# Replacements in a nanobody directed at YjaB

The nanobody covers a mixed surface on YjaB, a putative bacterial N-acetyltransferase. Helix and strand residues form a hydrophobic patch, and nearby strands and loops add polar and charged side chains.

Target sequence: MIRKFETRDTESIVDVWLSASKLAHPFLSDSFLKKETDNVRNLYLPNAETWVADVDGSVVGFIALLGNEVGGLFVDPHFHGRKLGKALVDQAVSLHGLIELEVFKHNKIGRKFYARYGFEKISEGYNDMSEQFVLRLRYSA

Starting nanobody: QLQLVESGGGLVQAGGSMRLSCAASRNSILPYMGWHRQAPGKQRELVAKIESGTPDYADSVKGRFTISRDNTKNTVYLQMNSLKVEDTAVYYCAARAWGRARTYWGQGTQVTVSS

Predicted structure:
């Protein structure tokens, strides 16, 4: 079930973000992950539109949005293969029509998912904070 | 689009104080905000930054300058105390936005410290 984020979901989202990031983003430093964990908890979630994947009362995935911009899409690795990522993106597309995001160039899992969903690359950039190249992707329903 | 607007610069006597402000557009989430400066004929240098709520300072300003921010207003401040002639520069606000790769810069505000 995809439902709106509630403040009590915060620590579950942090746990999902960490577990998914360790799998998808092994190229990120521990220092960056620690800083981003604080940002997820204290900056992003309080200021973003977030939807969660709730499976039998457990929050196992989320999508966080600022308008038509996806700031984050993460699913607990133990729940991969259940089309939860697709369900989360479908919610964002349903609400906003056109959505854009950045994915790390070296995030093979994420790039494969977005390509299968139908996202198109529109540019490439460099993120100074993560010290990683990123691809900017767009999807229009 | 992200816009940064600096204010608070001007002329001040050595030993004096000055506070700079930088407001970012409301529709952005900014994990990084900071201040850089560029004196005539020199390269732009980091003065102070705040990242994940943690301030960090260039050695030349430690103990004299304080960076702070108001996340609800997307505004960063630089309190500059015990100003020296060497602090004379154009001060630039910098930010990095969630979901964007590049650094955004303000147009700069002149700080002139007279002896």
């Amino acid at each position: 079930m995809i439902r709106k984020f509630e403040t009590r979901d915060t620590e579950s989202i942090v746990d999902v973000w960490l577990s998914a990031s360790k799998l998808a983003h092994p190229f990120l430093s521990d220092s960056f992950l620690k800083k981003e964990t604080d940002n997820v908890r204290n900056l992003y979630l309080p200021n973003a539109e977030t939807w969660v994947a709730d499976v039998d009362g457990s929050v196992v995935g989320f999508i966080a949005l600022l308008g038509n911009e996806v700031g984050g899409l993460f699913v607990d690795p133990h729940f991969h293969g259940r089309k939860l990522g697709k369900a989360l993106v479908d919610q964002a597309v349903s609400l906003h029509g056109l959505i854009e995001l950045e994915v790390f160039k070296h995030n093979k899992i994420g790039r494969k998912f977005y390509a299968r969903y139908g996202f198109e690359k529109i540019s490439e950039g460099y993120n100074d904070m993560s010290e990683q190249f990123v691809l900017r992707l767009r999807y229009s329903a | 689009q992200l816009q940064l607007v600096e204010s608070g610069g001007g002329l001040v006597q050595a030993g004096g104080s000055m506070r700079l402000s930088c407001a970012a557009s409301r529709n952005s989430i900014l994990p990084y905000m900071g201040w850089h400066r560029q004196a005539p004929g020199k390269q732009r240098e980091l003065v102070a930054k705040i990242e994940s709520g943690t301030p960090d300072y260039a050695d030349s300003v430690k103990g004299r300058f304080t960076i702070s921010r108001d996340n609800t207003k997307n505004t960063v401040y630089l309190q500059m105390n015990s100003l020296k002639v060497e602090d004379t520069a154009v001060y630039y606000c910098a930010a990095r936005a969630w979901g964007r790769a590049r650094t955004y810069w303000g147009q700069g505000t002149q700080v002139t410290v007279s002896s």

Numbering runs sequentially along each chain and follows no antibody scheme. All structures and effects on binding come from computational prediction, not from laboratory measurement.

At the start, binder I29 and P31 in CDR1 lie against target Y44 and its surroundings, CDR2 meets target K35 and N39, and CDR3 extends from the hydrophobic patch to target D128 and M129. Each trial makes one replacement in the parent, the best design so far.

## Trial 1: R100F

For R100F, the prediction is that binding goes down, and the parent stays. In CDR3, binder R100 forms a salt bridge with target E69 while lying near the like-charged target R136. Phenylalanine removes both the attraction and the repulsion. The variant cannot be placed reliably, so a need for charge here is only an inference.

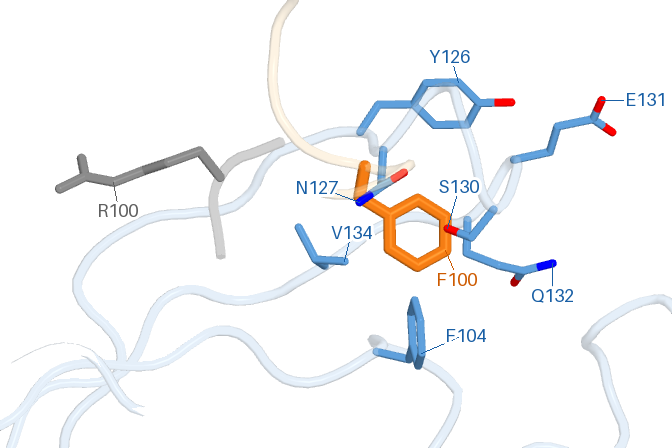
R100F laid onto the parent's pose, with the old side chain gray, the new one orange and target residues, including F104, Y126 and N127, blue. These views use one predicted model apiece and draw its polar contacts as dashes; the text follows the consensus of the predictions, so the two can differ.

## Trial 2: E51D

The sequence containing E51D is predicted to bind about as tightly as the parent and is not carried forward. Binder E51 in CDR2 pairs with target K35, and the shorter aspartate keeps that salt bridge. The flexible lysine can probably reach either acid.

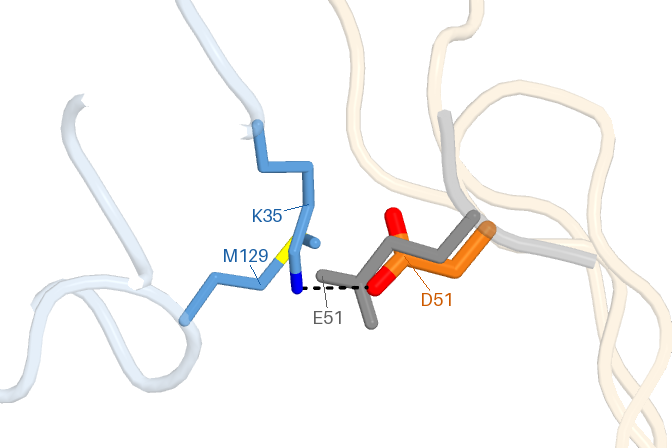
E51D beside target K35 and M129.

## Trial 3: A101G

For A101G, predicted binding is lower, so alanine remains. Binder A101 in CDR3 rests against target G125, whereas the glycine variant has no dependable pose. Removing the methyl group may cost packing and leave the loop too flexible.

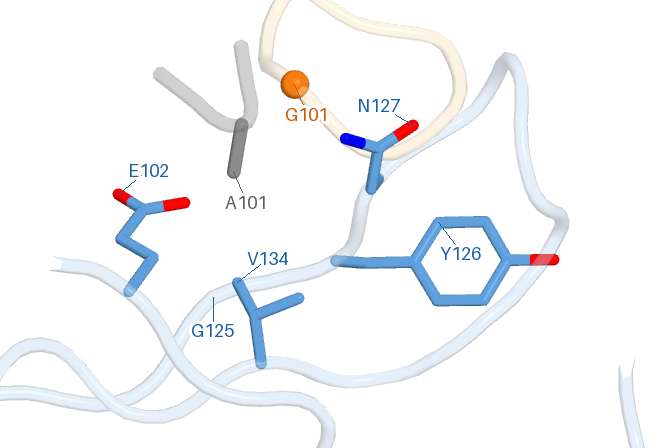
A101G laid onto the parent's pose, near target E102, G125, N127 and V134.

## Trial 4: R96E

Compared with the parent, the R96E variant is predicted to bind far more tightly, and it becomes the new parent. Binder R96 in CDR3 lies against target D128 and M129, with a salt bridge to D128. Glutamate instead hydrogen-bonds to target N127, and the pose shifts.

Binder W98 gives up a hydrogen bond to the target G71 backbone but gains packing with target L65 and L66. Binder R100 leaves target E69 and the repulsive R136 and meets target F32. The benefit plausibly comes from this reseating of the loop, which would explain why losing salt bridges is affordable.

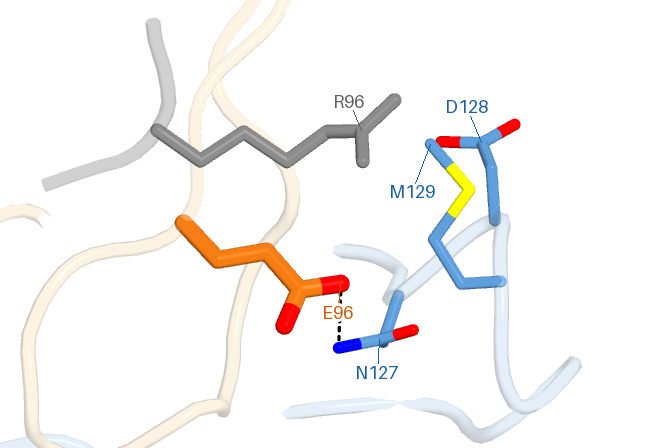
R96E beside target N127, D128 and M129.

## Trial 5: R102E

R102E registers a steep drop in computed affinity and is set aside. Binder R102 in CDR3 makes a salt bridge and a backbone hydrogen bond with target E102, hydrogen-bonds to target S123 and the E124 backbone, and touches target G125. The new glutamate holds no stable contact, probably because it faces acidic strands. The pose shifts, and binder E96 loses target N127 and approaches the like-charged D128.

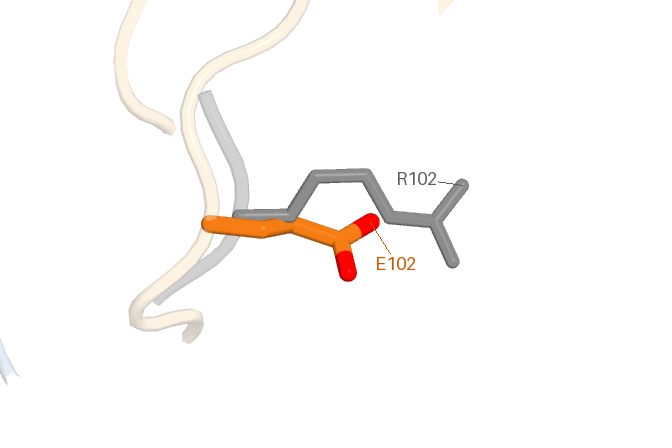
R102E with the parent laid onto the new pose and no target residue close enough to draw.

## Trial 6: S52P

The predicted binding outlook for S52P is strongly negative, and serine stays. Binder S52 in CDR2 hydrogen-bonds to target N39 on a helix. Proline, which has neither a hydroxyl nor a backbone NH, only grazes target N39 and L43. Binder W98 also loses target L65, suggesting that the disturbance reaches CDR3.

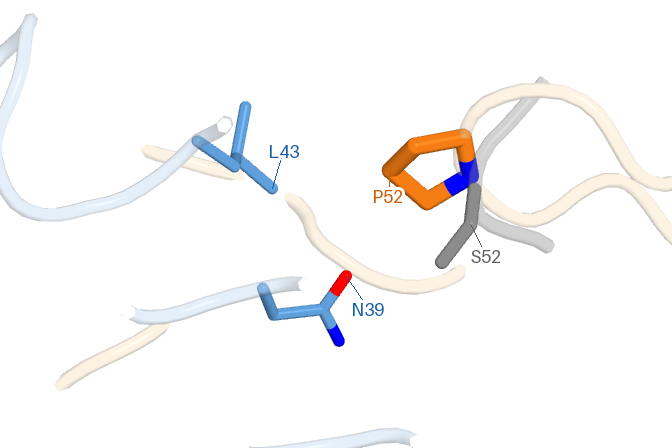
S52P beside target N39 and L43.

## Trial 7: W98F

For W98F, the prediction is that binding goes up, and the replacement joins R96E in the parent. In CDR3, phenylalanine contacts the same target residues as tryptophan: Y44, A48, A64, L65, L66 and G71. The smaller ring may let the rest of the binder settle closer, since binder I29 gains target A48, binder P31 gains target L43, and framework H36 gains target M129. Hydrogen bonds from binder R100 to target N127 and from binder Y104 to target E102 are lost.

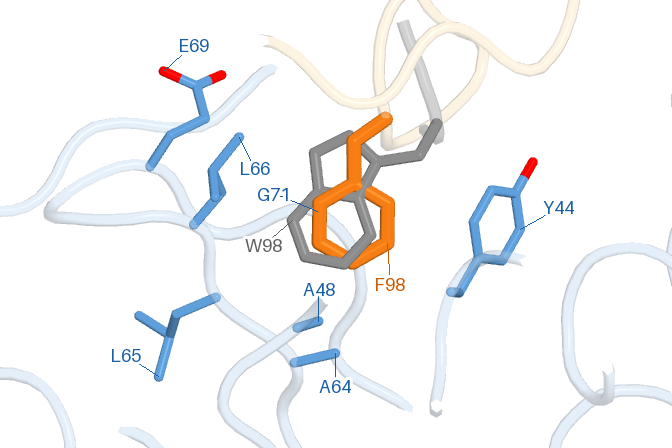
W98F among target Y44, A48, A64, L65, L66 and G71.

## Trial 8: Y32W

The sequence containing Y32W is predicted to bind far more loosely and is dropped. Binder Y32 in CDR1 only brushes target M129, and tryptophan packs against it. However, binder H36 loses M129, binder P31 loses target L43, and binder F98 loses target L65. The larger ring appears to gain its contact at the expense of others.

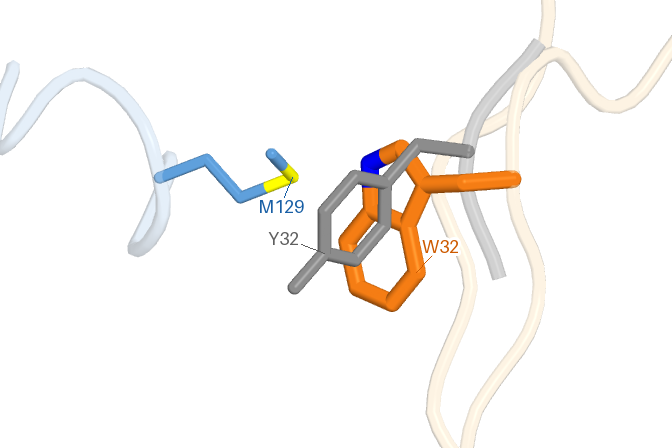
Y32W beside target M129.

## Trial 9: R102L

For R102L, modelled binding is much lower, and the parent is unchanged. Binder R102 engages target E102 through packing, a backbone hydrogen bond and a salt bridge. The leucine variant yields no reliable pose. Since both a neutral and an acidic replacement fare badly, the positive charge itself probably matters.

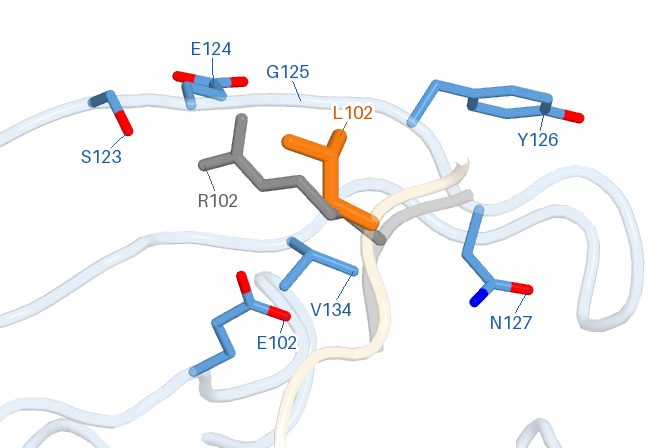
R102L near target E102, S123, E124 and G125.

## Trial 10: R100N

Against the parent, the R100N variant is expected to bind far more weakly, so arginine is kept. In this parent, binder R100 lies along target E36 and forms a salt bridge with it. The shorter, neutral asparagine contacts target F104 instead, while binder I29 loses target A48 and binder F98 loses target L65. Together with R100F, this suggests that the position needs both reach and charge.

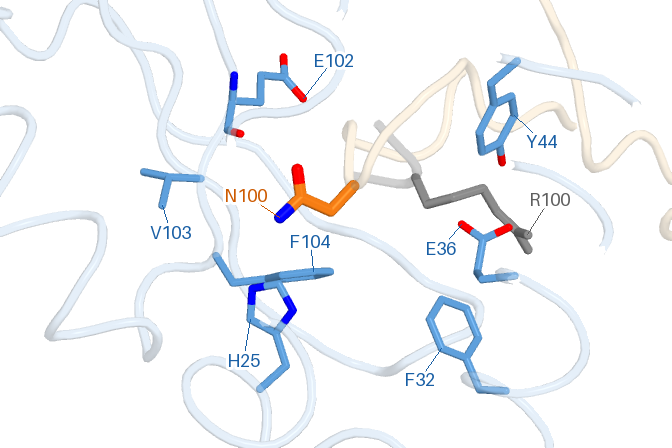
R100N among target F32, E36 and F104.

## Trial 11: S52R

S52R registers a large fall in computed affinity and is not retained. The binder trades its hydrogen bond to target N39 for a salt bridge with target D38 and packing against L43. Meanwhile, binder R100 switches from target E36 to E69, near the like-charged R136, and binder F98 loses target L65. Accommodating the long side chain may cost more than its salt bridge returns.

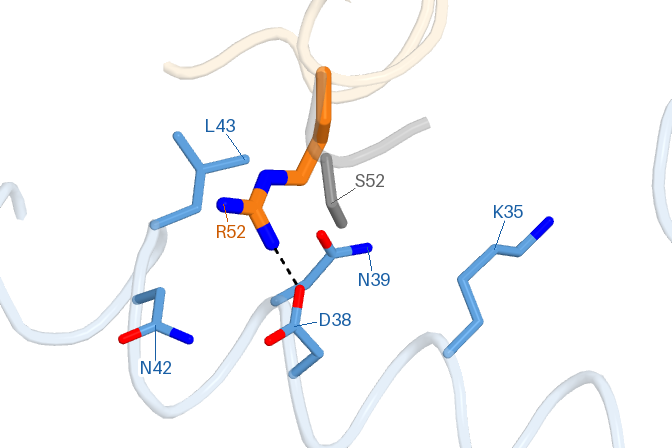
S52R beside target D38, N39 and L43.

## Trial 12: A101Y

The predicted binding outlook for A101Y is strongly negative, and the parent stands. Binder A101 now sits against target E102 and V134, with a backbone hydrogen bond to target N127. Tyrosine keeps these contacts, reaches target V103 and F104, and adds a backbone bond to target E102. Yet binder I29, F98 and R100 lose their links to target A48, L65 and E36, respectively, so the ring may wedge the loop out of place.

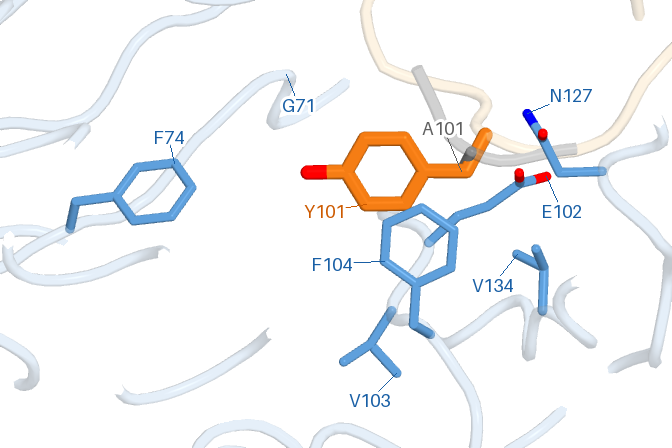
A101Y among target E102, V103, F104, N127 and V134.

## Trial 13: S52H

For S52H, the prediction is that binding goes sharply down, and serine remains. Histidine preserves the hydrogen bond to target N39 and adds packing with target K35 and N39. The binder nevertheless loses the same links to target A48, L65 and E36 as with A101Y. The hydrogen bond alone seems insufficient, and small size probably matters too.

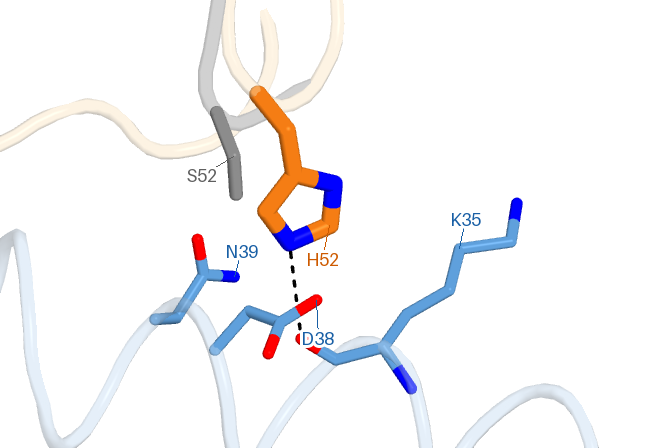
S52H beside target K35, D38 and N39.

## Trial 14: F98I

The sequence containing F98I is predicted to bind much more loosely and is discarded. Of the patch that phenylalanine covers, isoleucine reaches only target Y44 and L66. Binder I29 also loses target Y44, A48 and L66. A branched aliphatic side chain apparently cannot substitute for a broad, flat ring, either in covering the patch or in supporting the CDR1 contacts.

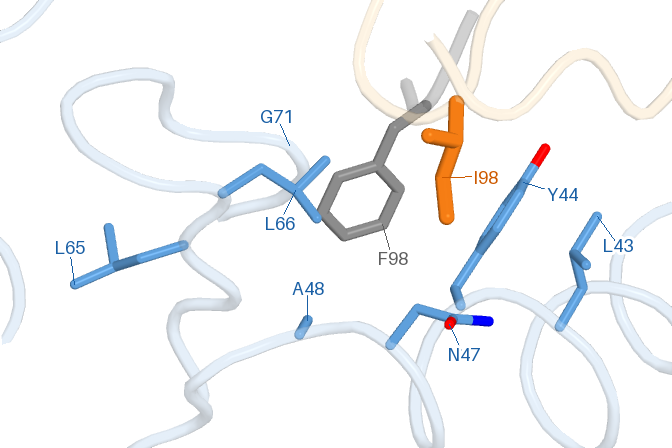
F98I among target Y44, A48, L65, L66 and G71.

## Trial 15: A101L

For A101L, computed binding is far lower, and alanine is kept. Like tyrosine, leucine retains the alanine contacts and adds target V103 and F104, while the binder's links to target A48, L65 and E36 are again lost. The shared pattern points to bulk, whether aromatic or aliphatic, as the likely problem.

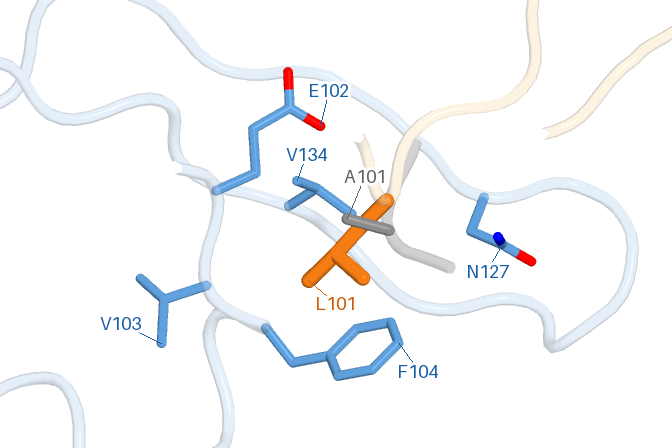
A101L among target E102, V103, F104, N127 and V134.

## Trial 16: G99Q

Relative to the parent, the G99Q variant is expected to bind far more weakly and is not adopted. Binder G99 in CDR3 makes only glancing contact with target G71, and the variant cannot be positioned with confidence, so contacts do not explain the result. Glycine may permit a close approach or a backbone turn that glutamine hinders.

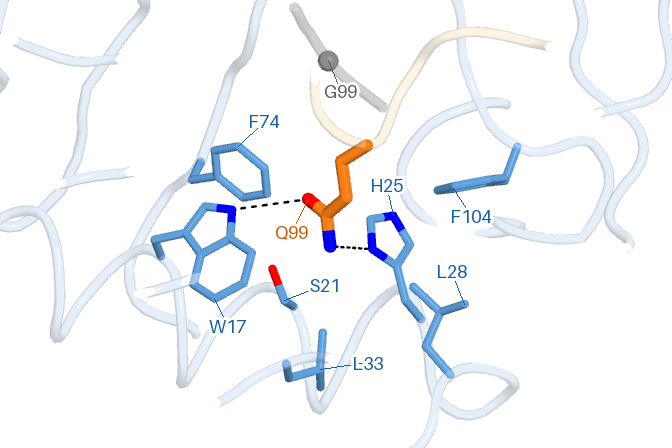
G99Q near target W17, H25, F74 and F104.

## Trial 17: F98V

F98V registers a steep decline in predicted affinity, and phenylalanine stays. Binder F98 spans target Y44, A48, A64, L65, L66 and G71, whereas the valine variant has no trustworthy pose. Valine is smaller even than isoleucine and probably leaves too much of the patch uncovered.

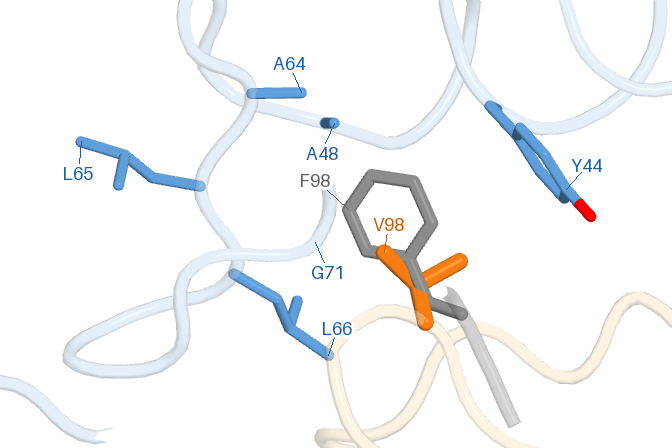
F98V among target Y44, A48, A64, L65, L66 and G71.

## The resulting design

The best design overall is R96E/W98F. It is predicted to bind far better than the starting nanobody, and its interface is modelled with moderate confidence.

Final sequence: QLQLVESGGGLVQAGGSMRLSCAASRNSILPYMGWHRQAPGKQRELVAKIESGTPDYADSVKGRFTISRDNTKNTVYLQMNSLKVEDTAVYYCAAEAFGRARTYWGQGTQVTVSS

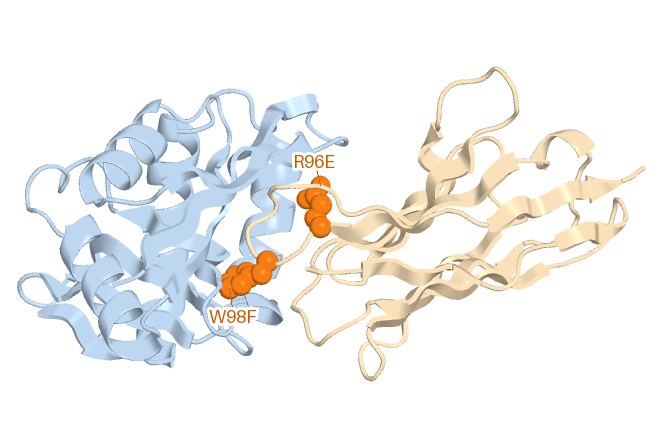
The final complex, with the target pale blue, the binder pale orange and the R96E/W98F side chains as orange spheres.

## What YjaB wants from a binder

The predictions favor an aromatic ring at binder position 98, on the hydrophobic patch around target Y44 and L66, with phenylalanine ahead of tryptophan. Binder I29 and P31 extend that packing, while binder T103 and W105 hold target D128, although no trial varies these residues.

Around this core, the favored CDR3 has glutamate at 96 facing target N127, and arginines at 100 and 102 facing target E36 and E102, respectively. Small residues are preferred elsewhere in the binder: serine at 52 to bond with target N39, glycine at 99, and alanine at 101, where both smaller and larger residues do worse. Either acid serves at binder position 51 in the starting design.

The predictions disfavor removing either of those arginines, placing isoleucine or valine at binder position 98 or proline at 52, and adding bulk at 32, 52, 99 or 101. Larger side chains often gain local contacts while binder F98 loses target L65 and binder R100 turns toward target E69, so a new contact is best judged by what happens to the rest of the interface.